# Substitutions in a nanobody modelled against a salmonid pyrin domain-containing protein

The starting design was a 120-residue nanobody (VHH) that sat across helices and loops of a pyrin domain-containing protein from Salmoninae, using all three complementarity-determining regions (CDRs) and part of its framework. Every verdict on binding came from a computed assessment of a predicted structure, and nothing was measured.

Target sequence: MVISSAQLLNIMEDLDSDGLKRFQWFLTQGVLNDYPPIPKSLLENRDRMDTVDKMVQSYRLDGAVTITLKILEKMNQNSLAGKLKKYI

Starting design: QVQLVESGGGMVQPGGSLRLSCAASGFTSDNTWESWVRRAPGKGPEWVSVIKVQTGATSYADSVEGRFTISRDNAKNTLYLQMNSLKPEDTALYYCARWEISAYGPKKYWGQGTQVTVSS

Backbone model:
């Protein structure tokens, strides 16, 4: 089953502004062993849609979904992580 | 077939500078990231810096920002780390790493590392 970029964006839209900032911080830190961090310059002043686009450009759609799930779990956003898992 | 070879490590006094190199061979990818990762004595790996090969976009760990500069010579297929204002805390084994992202998932490659020692 394949999730779309629009479904990934729906998950991201449930983050508040502080949640988005922390999500982006995880993307710029080398905390995910299987994927490189996204350079900070690509995420500066970017909204949720731009952030999804950058993840897909950097990691492809399947990688973006994997990374989003891992970051949501690290943020203790277990309800959102569960919602994302149901699309898979 | 795929090789990453680091060089340029050594001993230096605090405040000094070193330039690390990582020569790459056997790589043929359009979605490539290269980075420096270090392992200090008694600690796990810590990423230091990353560059997106195709765009030149860079990022640094907070502990090295302003002091270290990552760069790449695409003609020589060689990654560099210029390390200035070195501190004893920078003592570590420095590895270059390369990620290739494809439809088959990520592939990560490591060099063998080069030692940097910062001591009075």
């Amino acid at each position: 089953m394949v999730i779309s970029s629009a479904q990934l964006l729906n998950i991201m839209e449930d983050l508040d502004s502080d949640g988005l900032k922390r999500f982006q911080w995880f993307l710029t830190q080398g905390v995910l062993n299987d994927y490189p961090p996204i350079p900070k310059s690509l995420l500066e002043n970017r909204d949720r849609m731009d952030t999804v686009d950058k993840m897909v450009q950097s990691y492809r759609l399947d990688g973006a979904v994997t990374i989003t799930l891992k970051i949501l779990e690290k943020m203790n956003q277990n309800s959102l992580a569960g919602k994302l898992k149901k699309y898979i | 077939q795929v090789q990453l070879v680091e060089s340029g490590g050594g001993m230096v006094q605090p405040g000094g500078s070193l330039r690390l190199s990582c020569a790459a061979s056997g790589f043929t990818s359009d979605n490539t990231w290269e980075s420096w990762v270090r392992r200090a004595p008694g600690k796990g790996p810590e990423w230091v810096s990353v560059i997106k090969v195709q765009t030149g976009a860079t990022s640094y760990a907070d502990s090295v920002e302003g002091r270290f500069t990552i760069s790449r010579d695409n003609a020589k297929n060689t990654l560099y780390l210029q390390m200035n204002s070195l501190k004893p805390e920078d003592t570590a084994l420095y590895y270059c790493a390369r990620w290739e992202i494809s439809a088959y998932g990520p592939k990560k490659y490591w060099g063998q590392g080069t030692q940097v020692t910062v001591s009075s």

Residues are numbered sequentially along each chain, not by an antibody scheme. A proline-rich target loop lay at the centre of the site. Binder W33 rested on target P36, P39 and S58, binder W47 and V50 on P37, and binder A57 and S59 on P39. In CDR3, W99 covered target Y35 and P36, I101 met Y59 and R60, and P106 lay against D34 and Y35. Binder N31 and K108 formed hydrogen bonds to the target backbone at S58 and N33, respectively, and binder D62 made a salt bridge with target K40.

## 1. I101Y

Binder I101, which lay against target Y59 and R60, was replaced by tyrosine. The mutant was a poorer predicted binder than the starting design and was dropped. It could not be placed reliably on the target, perhaps because the aromatic ring was too bulky for the space isoleucine had filled.

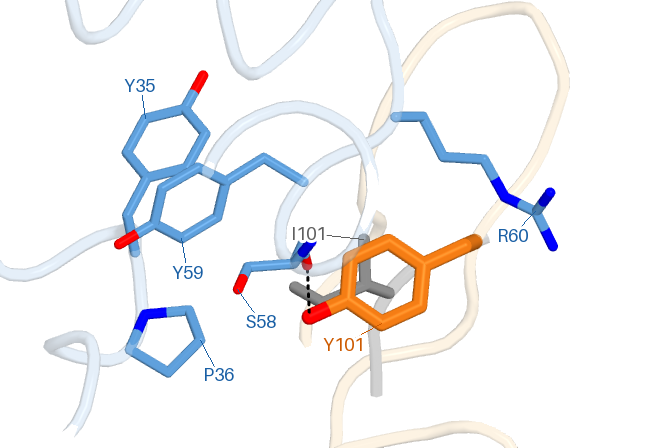
I101Y beside target Y35, P36, S58, Y59 and R60, with the old side chain gray, the new one orange and target residues blue. Throughout, dashed lines are the polar contacts of just the one model drawn; the text counts only contacts that most of the models share.

## 2. T32V, S102G and A103S

In CDR1, T32 had no stable target contact, while in CDR3, S102 grazed target R60 and A103 grazed target R60 and D62. Substituting all three left predicted affinity essentially unchanged, so the starting design was retained. The new residues stayed just as peripheral, which probably explains the tolerance, although binder W99 gained a hydrogen bond to the backbone of target D34.

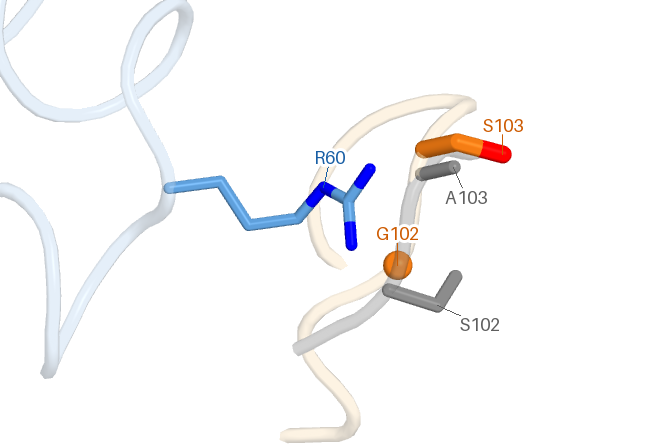
A103S and S102G near target R60.

## 3. A57V and I101S

This mutant enlarged A57 of CDR2, which rested on target P39, and put serine in place of I101, the partner of target Y59 and R60. The predicted effect was negative, and neither substitution was kept. No dependable binding arrangement emerged. A small polar serine would give up isoleucine's nonpolar surface, but the valine may also have contributed.

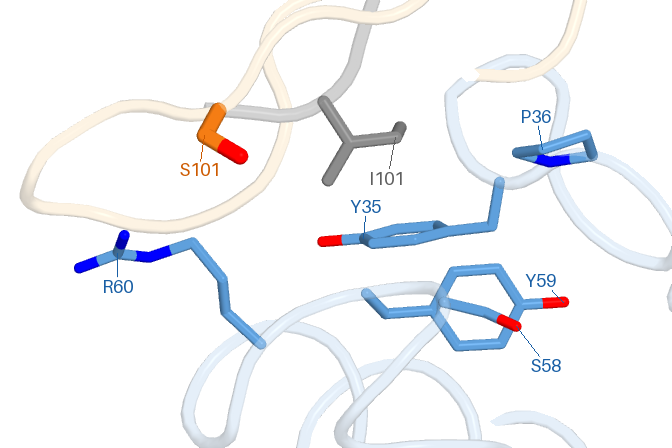
I101S with target Y35, P36, S58, Y59 and R60.

## 4. S29G, A57W and W99T

Each CDR received one substitution. S29 had no persistent contact, A57 touched only target P39, and W99 covered target Y35 and P36. Predicted affinity rose, and this mutant became the best design so far.

W57 spread across target P39, L42, K54, Q57 and S58, whereas T99 only brushed D34 and P36. Binder K52 settled against target S58, and the hydrogen bond to that residue's backbone passed from binder N31 to W33, which left target P39. The broad indole at position 57, able to cover both nonpolar side chains and the carbon stems of polar ones, was a plausible source of the gain, though the three effects were not separated.

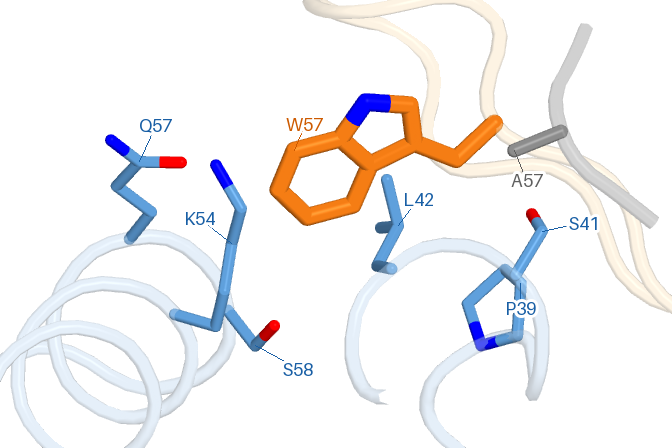
A57W among target P39, S41, L42, K54, Q57 and S58.

## 5. P106D

Aspartate replaced P106, the CDR3 residue lying against target D34 and Y35. The mutant scored far below the best design so far and was discarded. Its position on the target was uncertain. A negative charge beside target D34 may have been repelled, and losing the proline ring may have loosened CDR3.

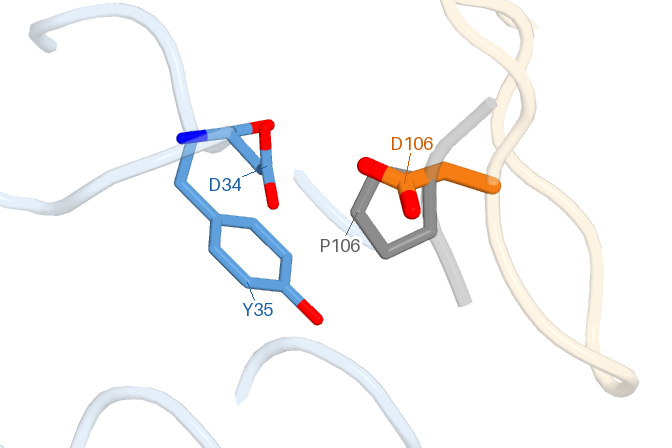
P106D laid onto the earlier design's pose, beside target D34 and Y35.

## 6. W33K and T99R

Two positive side chains were introduced. Binder W33 had rested on target P36 and S58 and hydrogen-bonded to the S58 backbone, while T99 had skimmed target D34 and P36. The pair was predicted to weaken binding greatly and was not retained. No convincing complex formed in the model. Flexible, charged chains probably suited the surface around target P36 poorly, although either substitution could have dominated.

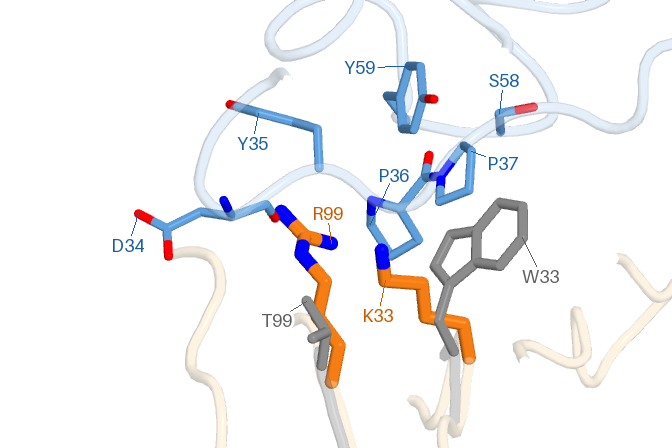
W33K and T99R superimposed on the earlier pose, with target D34, Y35, P36, P37, S58 and Y59.

## 7. D30I and I101L

D30 in CDR1, which lacked a steady partner, became isoleucine, and I101, against target Y59 and R60, became leucine. Predicted affinity fell sharply, and both substitutions were dropped. The mutant had no reliable placement. Leucine matches isoleucine in size but branches differently, so shape may have mattered, as may the loss of the CDR1 charge.

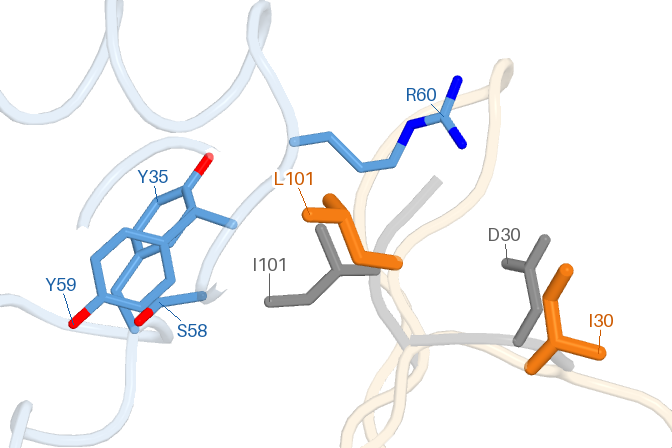
I101L and D30I laid onto the earlier pose, with target Y35, S58, Y59 and R60.

## 8. I101V

Valine shortened binder I101 by one carbon at its contact with target Y59 and R60. This mutant scored below the best design so far, and isoleucine stayed. The model gave no trustworthy contacts. Together with the tyrosine, serine and leucine mutants, the result suggested a site that favored both the length and the branching of isoleucine.

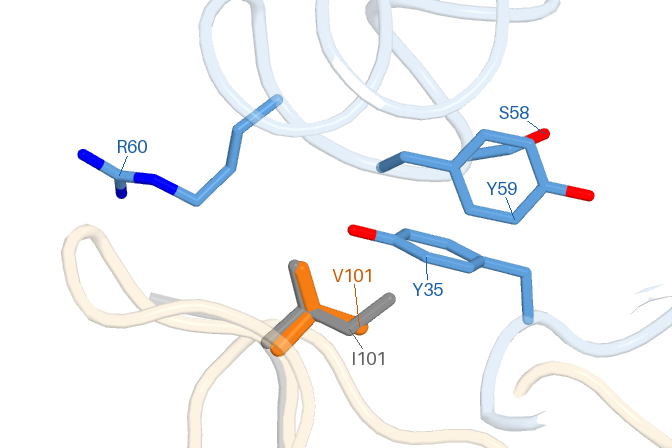
I101V beside target Y35, S58, Y59 and R60.

## 9. T58I

T58 in CDR2, which lightly touched target P39, was changed to isoleucine. The predicted effect was positive, making this the best design so far. I58 touched P39 just as lightly, so the contacts did not explain the improvement.

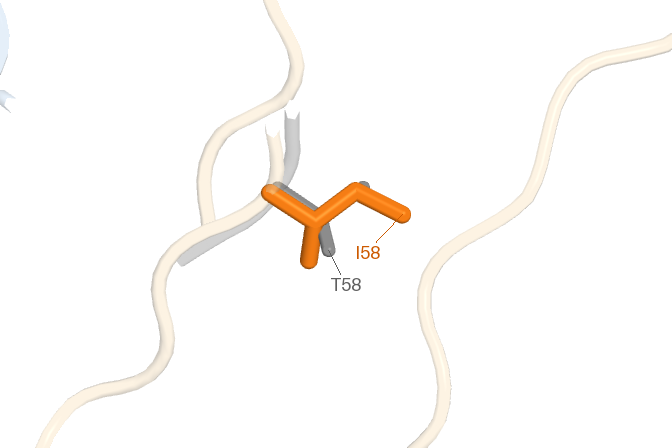
T58I, with no target residue close enough to be drawn.

## 10. W57L

Binder W57, spanning target P39, L42, K54, Q57 and S58, was replaced by leucine. The result was a far poorer predicted binder, and tryptophan was kept. No well-defined pose was found. Hydrophobicity alone was apparently insufficient on a patch that the large, flat indole had covered.

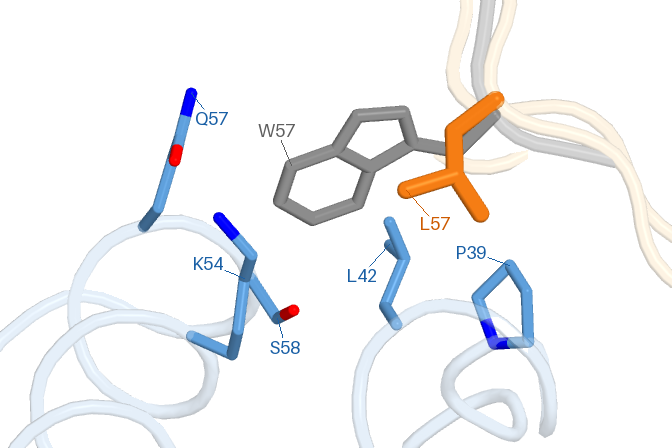
W57L overlaid on the earlier pose, with target P39, L42, K54, Q57 and S58.

## 11. N31Q, S59A and S102T

Three binder residues with glancing contacts were changed: N31 near target Q57 to R60, S59 near target P37 to P39, and S102 near target R60 and D62. Predicted affinity fell steeply, and the mutant was set aside.

Q31 now leaned on target R60 and A59 on P39, while T102 grazed R60. Target R60 also gained a salt bridge with binder D30 and a backbone hydrogen bond with I101. However, binder W33 lost target Y59, and W47 lost both target G30 and its hydrogen bond to the Q29 backbone. The added contacts may have been worth less than those the two tryptophans gave up.

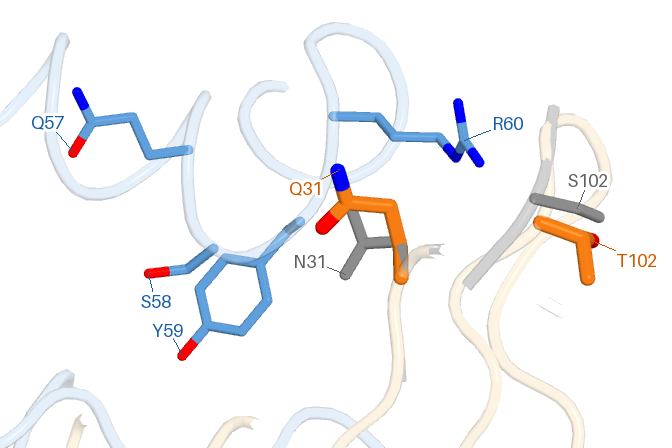
N31Q and S102T near target Q57, S58, Y59 and R60.

## 12. W33F, W57H and P106D

Smaller rings replaced binder W33, on target P36, S58 and Y59, and binder W57, on the patch around target L42 and K54. Aspartate also replaced P106 beside target D34 and Y35. The predicted effect was strongly negative, and none was carried forward. The mutant could not be positioned with confidence. P106D had been very damaging alone, so the cost of the ring changes was unclear, although phenylalanine cannot donate tryptophan's side-chain hydrogen bond.

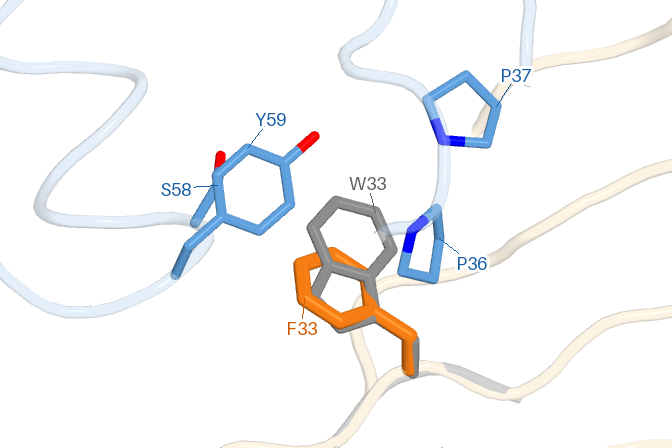
W33F laid onto the earlier pose, with target P36, P37, S58 and Y59.

## 13. N31F, V50P and S59T

Binder V50 had rested on target P37, while N31 had skimmed target Q57 to R60 and S59 had skimmed target P37 to P39. With all three replaced, the mutant scored far below the best design so far and was dropped. Its binding mode was unresolved. Proline lacks a backbone hydrogen-bond donor and may have disturbed the strand at position 50, but added bulk at the other two positions could also have interfered.

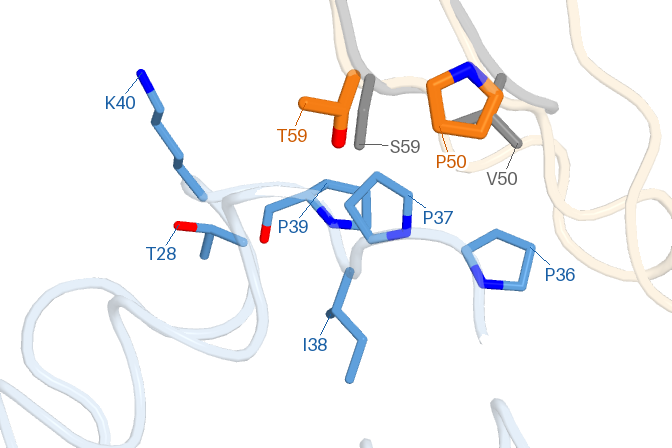
S59T and V50P superimposed on the earlier pose, with target T28, P36, P37, I38, P39 and K40.

## 14. W57Y

Tyrosine took the place of binder W57 over target P39, L42, K54, Q57 and S58. This substitution was predicted to weaken binding greatly and was not kept. Y57 held only target L42. Binder S59 gained target P39, but binder W33 and K52 lost target Y59 and S58, respectively. A single aromatic ring seemed unable to match the coverage of the indole.

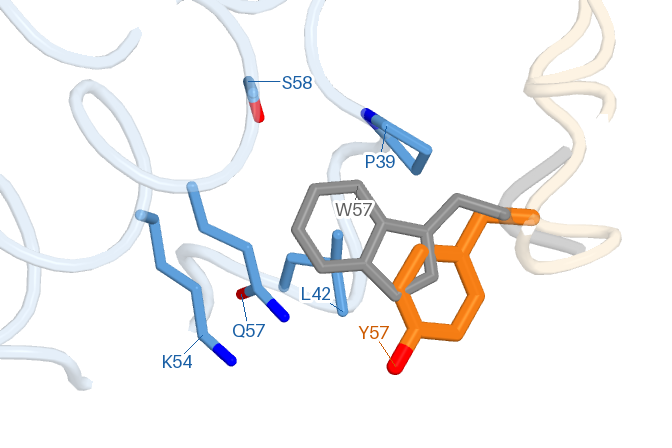
W57Y among target P39, L42, K54, Q57 and S58.

## 15. W57A, I58T and A103R

Two CDR2 positions reverted to their starting residues: W57, which covered the patch around target L42, and I58, which grazed target P39. A103, at the fringe of target R60 and D62, became arginine. The mutant was a poorer predicted binder and was discarded.

A57 and T58 only brushed target P39, and R103 remained peripheral. Binder W33 and S59 picked up P39, but W33 lost target Y59, K52 lost target S58, and W47 lost its hydrogen bond to target Q29. Removing the indole and undoing T58I probably accounted for the decline. It was milder than with leucine or tyrosine at position 57, so side-chain size alone did not explain the series.

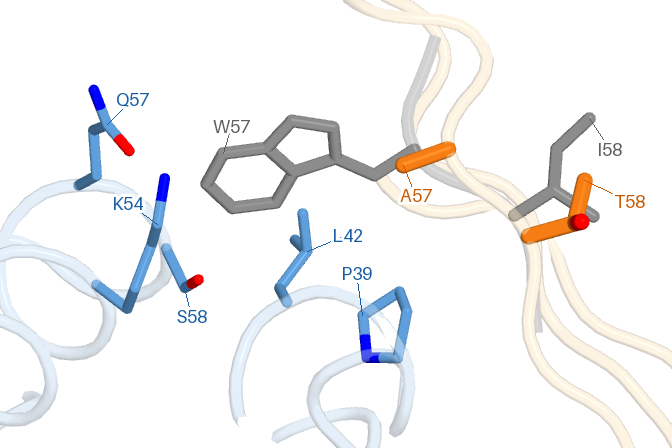
W57A and I58T with target P39, L42, K54, Q57 and S58.

## 16. K52Q and S59G

In CDR2, K52, which lay against target S58, became glutamine, and S59, which skimmed target P37 to P39, became glycine. Predicted affinity rose greatly, and both substitutions were kept.

Q52 had no lasting target contact, and G59 only grazed P39. Elsewhere, binder E65 gained a salt bridge with target K40, and N31 recovered its hydrogen bond to the target S58 backbone. Binder W33 lost its own bond there along with target Y59, and W57 left target P39. Removing a charge and a small side chain may have let the nanobody settle differently, but neither substitution was tested alone.

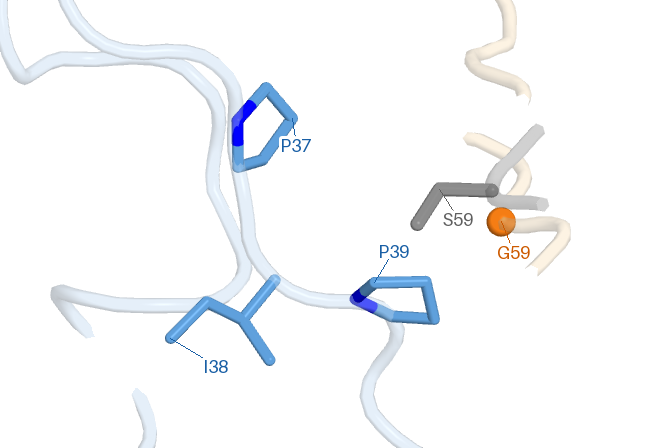
S59G beside target P37, I38 and P39.

## The final design and what the predictions favor

Mutant 16 was the best design overall and a far better predicted binder than the start, with a confidently modelled interface. It carried S29G, K52Q, A57W, T58I, S59G and W99T.

Final design: QVQLVESGGGMVQPGGSLRLSCAASGFTGDNTWESWVRRAPGKGPEWVSVIQVQTGWIGYADSVEGRFTISRDNAKNTLYLQMNSLKPEDTALYYCARTEISAYGPKKYWGQGTQVTVSS

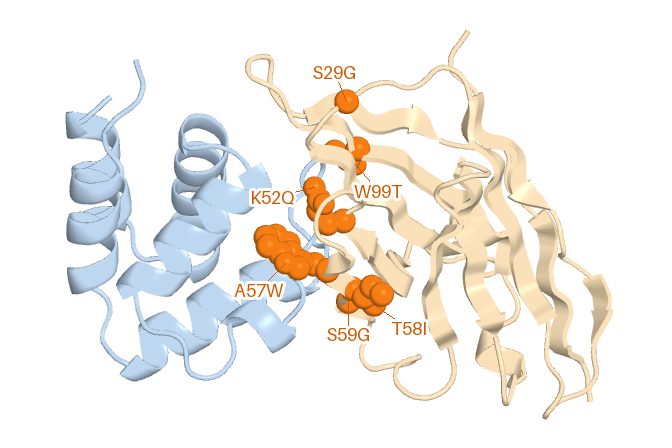
The final complex, with the target pale blue, the binder pale orange and side chains that differ from the start as orange spheres.

Against this target, the predictions favor closely fitting, largely nonpolar side chains. The clearest cases are tryptophan at binder position 57, across target L42, K54 and Q57; isoleucine at 101, against target Y59 and R60; and proline at 106, against target D34 and Y35. Binder W33 and T99 on target P36, and binder W47 on target Q29, G30 and P37, complete the packing, although none was varied alone. Polar contacts flank this core, with binder N31 bonded to the target S58 backbone and the acidic framework residues D62 and E65 paired with target K40.

The predictions also favor binder I58 and the combination of Q52 and G59, despite their scant direct contact. They disfavor smaller side chains at 57, even a conservative replacement at 101, and aspartate at 106. On the weaker evidence of combined substitutions, they also argue against positive charges at 33 and 99, proline at 50, and extra contacts with target R60 gained at the expense of binder W33 and W47.